# Designing a minibinder against enoyl-CoA hydratase

The target was enoyl-CoA hydratase, an enzyme of fatty acid metabolism.

Target sequence: MPRMTKKTFQTLQDLSACVGQEVAVSDWITITQEQVNQFAEATGDHQWIHVDVERAKAGPFGAPIAHGFLTLSLLPKFFEAAIDVVESRMGVNYGMNRVRFMSPVPVGKRLRARMKLLSSEPIADDGFQMTWETTIELEGAAKPACVAESVARRYR

Starting binder, 68 residues: FTVEDLLFDGRHFHMYARQNADDAEDNGGGKARQDRKFAEEYFALARKYFNAALAKDPGNPEALYYLQ

The site on the target combined nonpolar surfaces around W48, P60, F61 and M102 with the positive charges of R98, R100 and K143. The binder met it mainly through helix 1, supported by helix 2.

All structures and effects on binding were computed, not measured, and may be mistaken. Each round changed the best binder so far, called the reference, and was judged against it.

## Round 1: Position 23

D to E at position 23, in helix 1, was predicted to boost binding. The aspartate had rested against target M102. Glutamate kept that contact, reached target R100 and V147, and formed a salt bridge with target R98. Its extra reach apparently outweighed the like charge of nearby target E133. This variant became the reference.

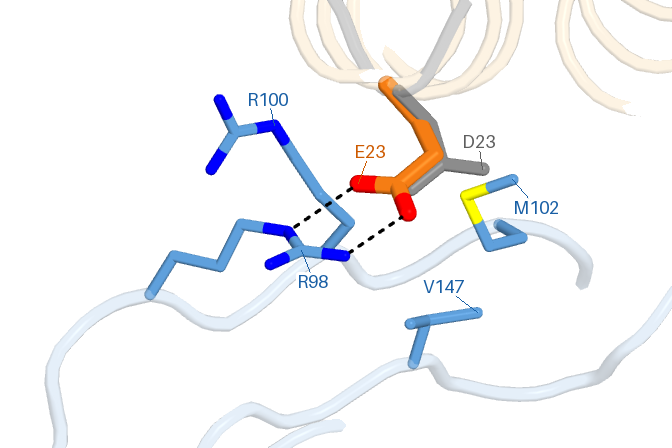
D to E at position 23, with the old side chain gray, the new one orange, and target R98, R100, M102 and V147 blue. The close-ups each come from a single predicted structure, whose polar contacts are dashed; the text follows the consensus of the predictions, so the two can differ.

## Round 2: Position 8

F to W at position 8, in helix 1, gave a large predicted loss. Phenylalanine had nestled against target W48 and I49, whereas the variant could not be placed reliably. The larger indole may not have fitted.

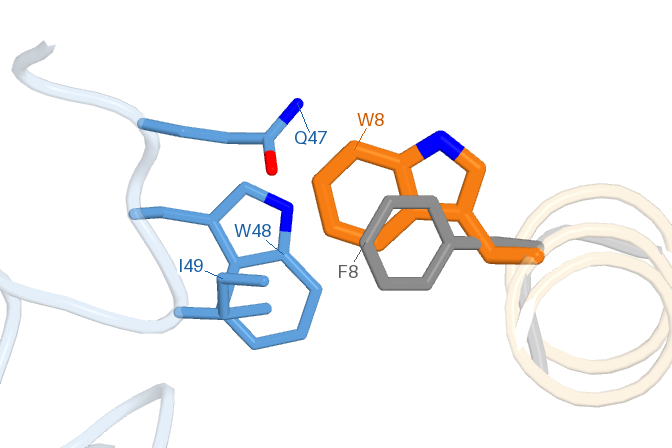
F to W at position 8, overlaid on the reference pose beside target Q47, W48 and I49.

## Round 3: Position 27

N to D at position 27, in a loop, was predicted to diminish binding sharply. Asparagine had only grazed target R98 and E133. No dependable pose emerged for the variant, so repulsion between the new acid and target E133 remained only a possibility.

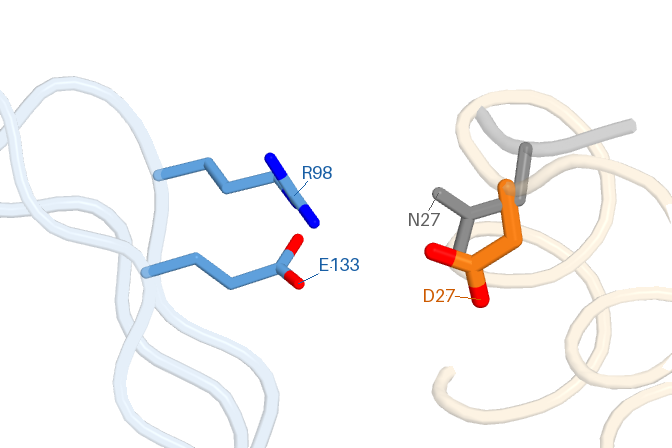
N to D at position 27, overlaid on the reference pose beside target R98 and E133.

## Round 4: Position 16

Y to K at position 16, in helix 1, brought a large predicted loss. Tyrosine had lain across target F61 and the stretch from F101 to P104. With lysine, the binder's placement became uncertain, perhaps because a thin, charged chain could not replace a broad ring.

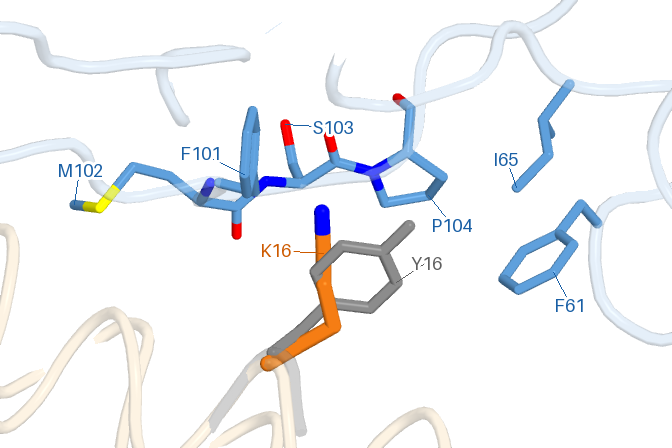
Y to K at position 16, overlaid on the reference pose near target F61 and F101 to P104.

## Round 5: Position 23

E to R at position 23 was predicted to diminish binding greatly. Glutamate had paired with target R98, and the variant had no trustworthy pose. A positive charge was probably repelled by target R98 and R100.

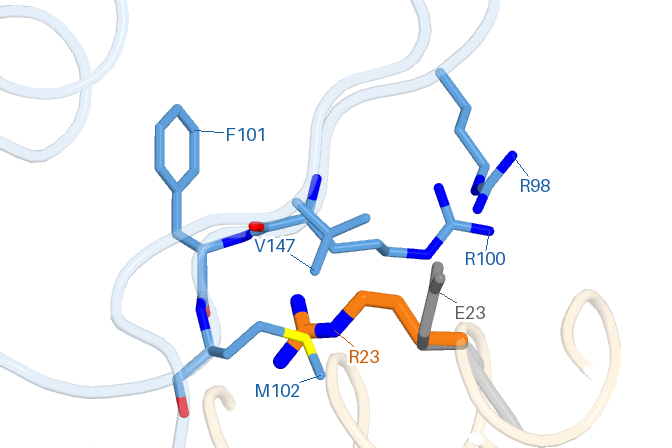
E to R at position 23, overlaid on the reference pose near target R98, R100 and M102.

## Round 6: Position 20

N to W at position 20, in helix 1, produced a predicted loss. Like asparagine, tryptophan hydrogen-bonded to the backbone of target M102, and it also reached target K143 and P144. Helix 2 gained contacts too, but binder Y16 and Q19 both lost their packing against target F101. Accommodating the ring may have cost more than it returned.

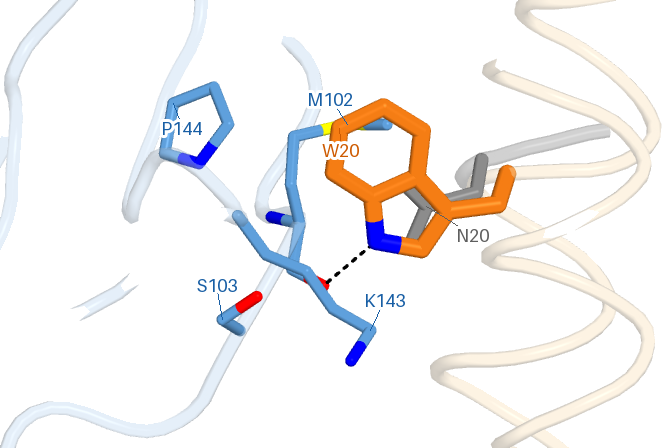
N to W at position 20, with target M102, S103, K143 and P144.

## Round 7: Position 12

H to P at position 12, in helix 1, left predicted binding essentially unchanged. Both residues touched target F61. Proline usually strains a helix, and the contacts did not reveal why it was tolerated here. The reference kept histidine.

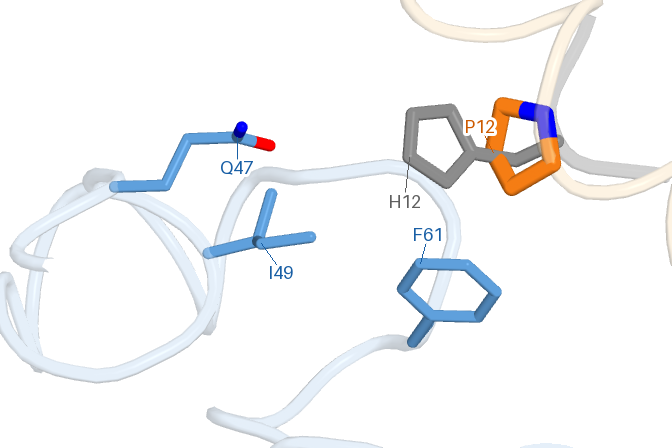
H to P at position 12, with target Q47, I49 and F61.

## Round 8: Positions 16 and 41

Y to L at position 16 and E to D at position 41 were together predicted to diminish binding. Leucine retained target S103 and P104 but gave up F61, F101 and M102. In helix 2, the shorter acid lost the salt bridge to target K143. Either loss of reach could have been responsible.

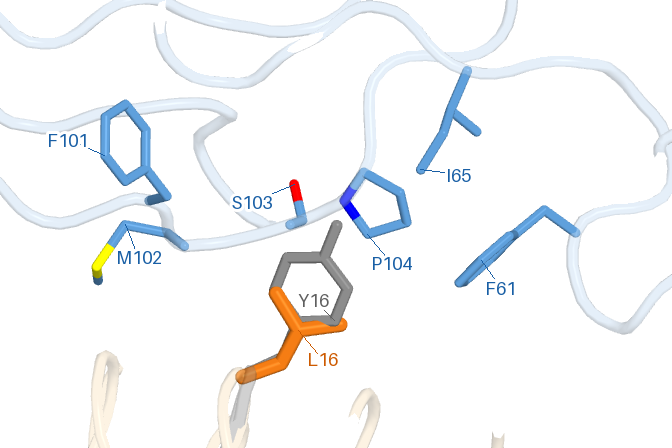
Y to L at position 16, with target F61, I65 and F101 to P104.

## Round 9: Position 13

F to Y at position 13, in helix 1, led to a large predicted loss. Phenylalanine had sat against target P60 and F61, while the variant found no convincing placement. This nonpolar patch may have offered the hydroxyl neither room nor a partner.

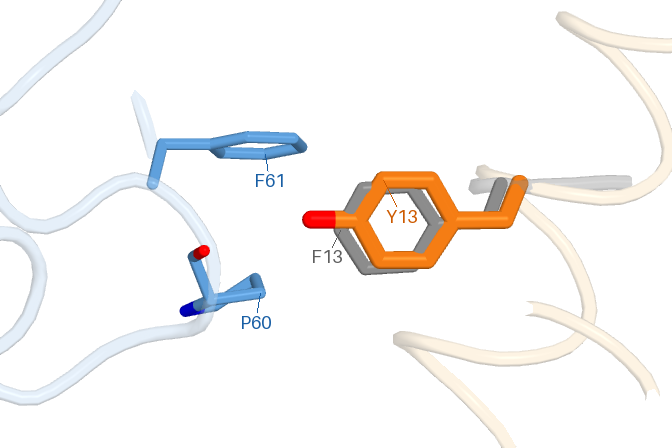
F to Y at position 13, overlaid on the reference pose beside target P60 and F61.

## Round 10: Position 23

For E to Q at position 23, the predicted loss was large, and the pose was uncertain. Glutamine resembles glutamate in shape but could not reproduce its salt bridge to target R98. Alongside the aspartate and arginine results, this suggested that negative charge mattered most, with length a further benefit.

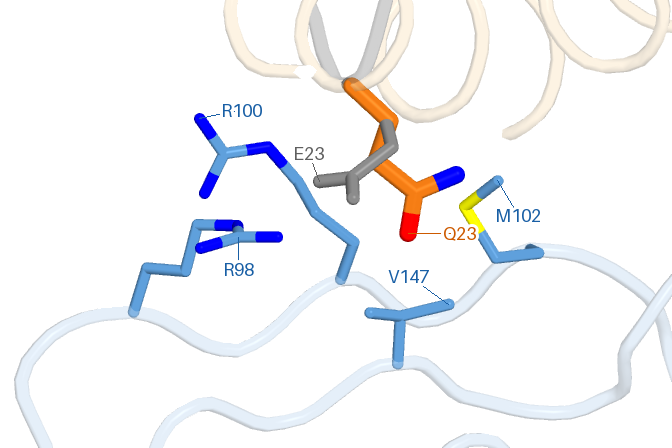
E to Q at position 23, overlaid on the reference pose near target R98, R100, M102 and V147.

## Round 11: Position 9

D to F at position 9, in helix 1, was predicted to boost binding greatly. Aspartate had touched only target P60, while phenylalanine also reached target W48. A ring probably suited these nonpolar neighbors better than a charge did.

Elsewhere, binder F1 met target A58 and G59, and binder Q19 gained a hydrogen bond to the backbone of target F101, although binder Y16 left target F61. The variant became the reference.

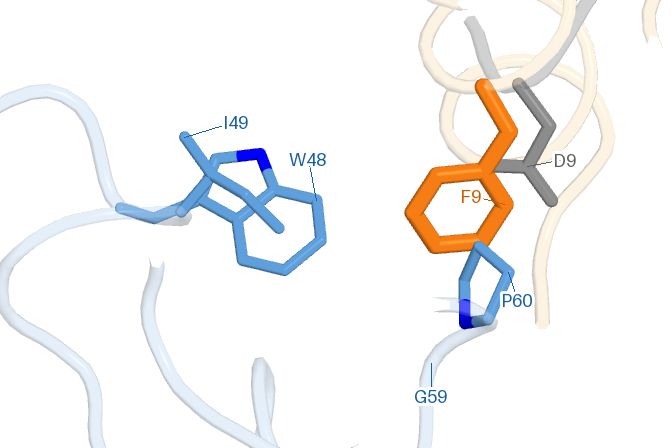
D to F at position 9, with target W48, I49, G59 and P60.

## Round 12: Position 20

N to E at position 20 caused a large predicted loss. Glutamate still touched target M102 but lost the hydrogen bond to its backbone, plausibly because a carboxylate lacks the donor that asparagine and tryptophan share. The bond from binder Q19 to target F101 also disappeared.

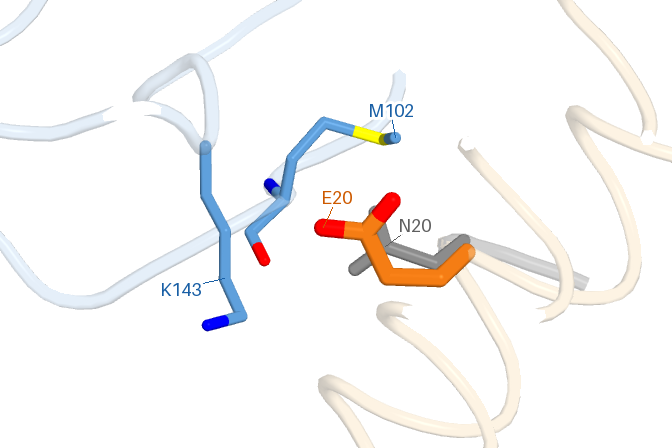
N to E at position 20, with target M102 and K143.

## Round 13: Positions 8 and 19

F to L at position 8 and Q to N at position 19, both in helix 1, yielded a predicted gain. Leucine kept target Q47 and W48 but released I49. Asparagine preserved glutamine's contacts with target R100 and F101, including the backbone hydrogen bond.

Binder D5 newly touched and hydrogen-bonded to target W48, perhaps given room by the smaller leucine. Neither change could be credited alone, and both entered the reference.

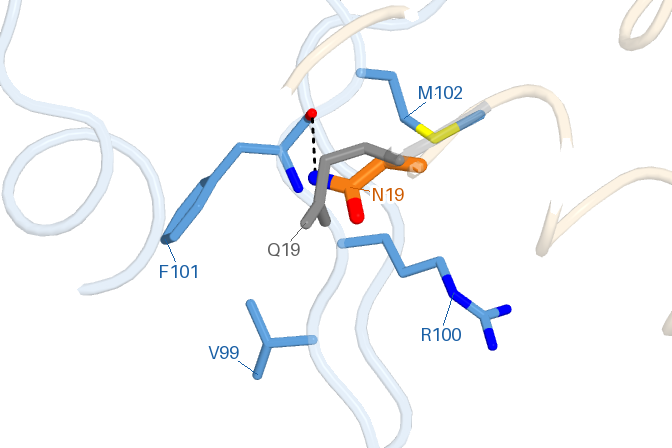
Q to N at position 19, with target V99, R100, F101 and M102.

## Round 14: Position 22

D to P at position 22, in helix 1, was predicted to diminish binding. Aspartate had leaned on target R100, whereas proline made no lasting contact. Binder N19 and N20 lost packing, and binder E23 lost a salt bridge to target R100, suggesting that proline distorted this part of the helix.

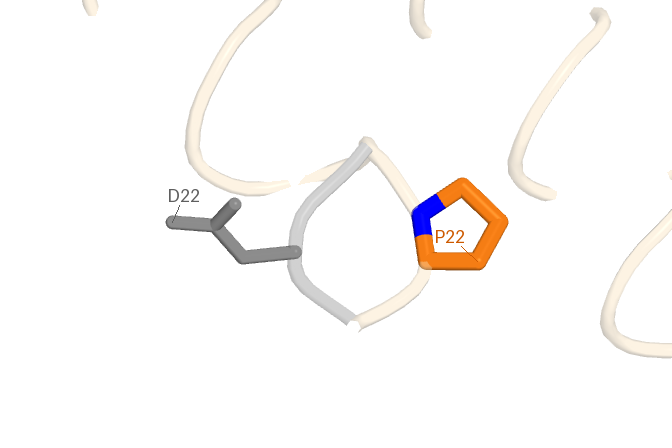
D to P at position 22, with the reference overlaid on the new pose and no target residue near enough to draw.

## Round 15: Position 5

D to V at position 5, in helix 1, resulted in a predicted loss. Valine stayed against target W48 but lacked aspartate's hydrogen bond to it and its salt bridge to target R55. Nonpolar contact alone seemed a poor substitute.

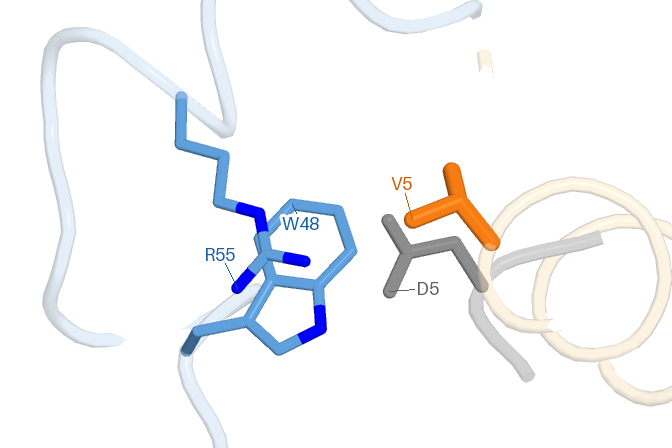
D to V at position 5, with target W48 and R55.

## Round 16: Position 35

D to L at position 35, in helix 2, was predicted to boost binding. Both residues merely brushed target M102, so the contacts did not explain the result, though leucine's greater helix propensity may have helped. The change joined the reference.

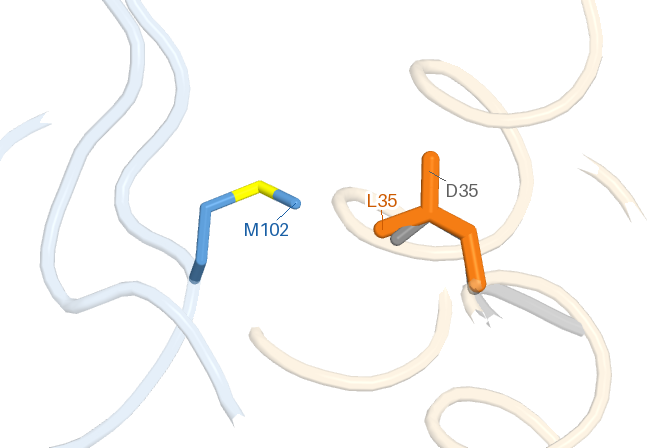
D to L at position 35, with target M102.

## Round 17: Position 19

N to K at position 19 gave a predicted loss. Lysine still lay against target R100 and F101 but lost the backbone hydrogen bond that both asparagine and glutamine had made. Its charge may also have been unwelcome beside target R100.

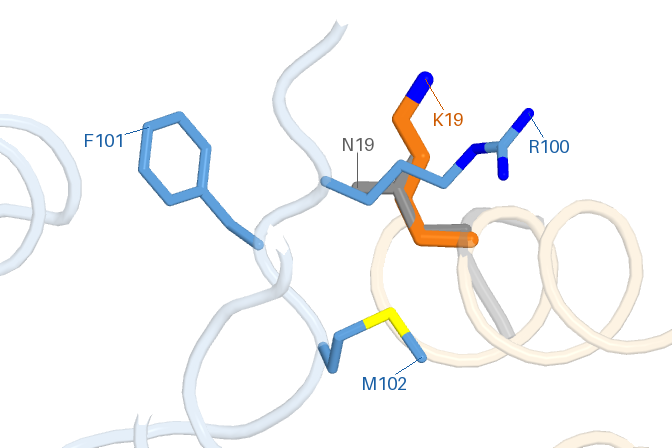
N to K at position 19, with target R100, F101 and M102.

## What the target wanted

The best design came from round 16, with a large predicted gain over the start and a confidently modelled interface. Its changed residues were L8, F9, N19, E23 and L35.

Final binder: FTVEDLLLFGRHFHMYARNNADEAEDNGGGKARQLRKFAEEYFALARKYFNAALAKDPGNPEALYYLQ

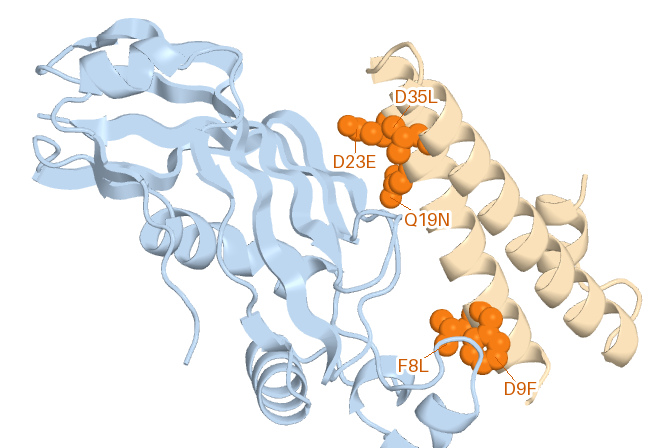
The final complex, with the target pale blue, the binder pale orange, and side chains that differ from the start as orange spheres.

Along the first half of helix 1, the predictions favored nonpolar side chains against target W48, P60 and F61: phenylalanine at binder positions 9 and 13, and leucine at 8, which was tested only alongside N19. Binder D5 supplied an acid for target R55.

Farther along, they favored a broad ring at binder position 16, small amides at 19 and 20 to bond with the target backbone, and glutamate at 23 facing target R98 and R100. In helix 2, leucine was preferred at 35, while binder F38, E41 and Y42 gathered around target K143.

The predictions argued against giving the binder tryptophan at 8 or 20, a hydroxyl at 13, lysine at 16 or 19, an acid at 20 or 27, or proline at 22, and against removing the negative charge at 5 or 23.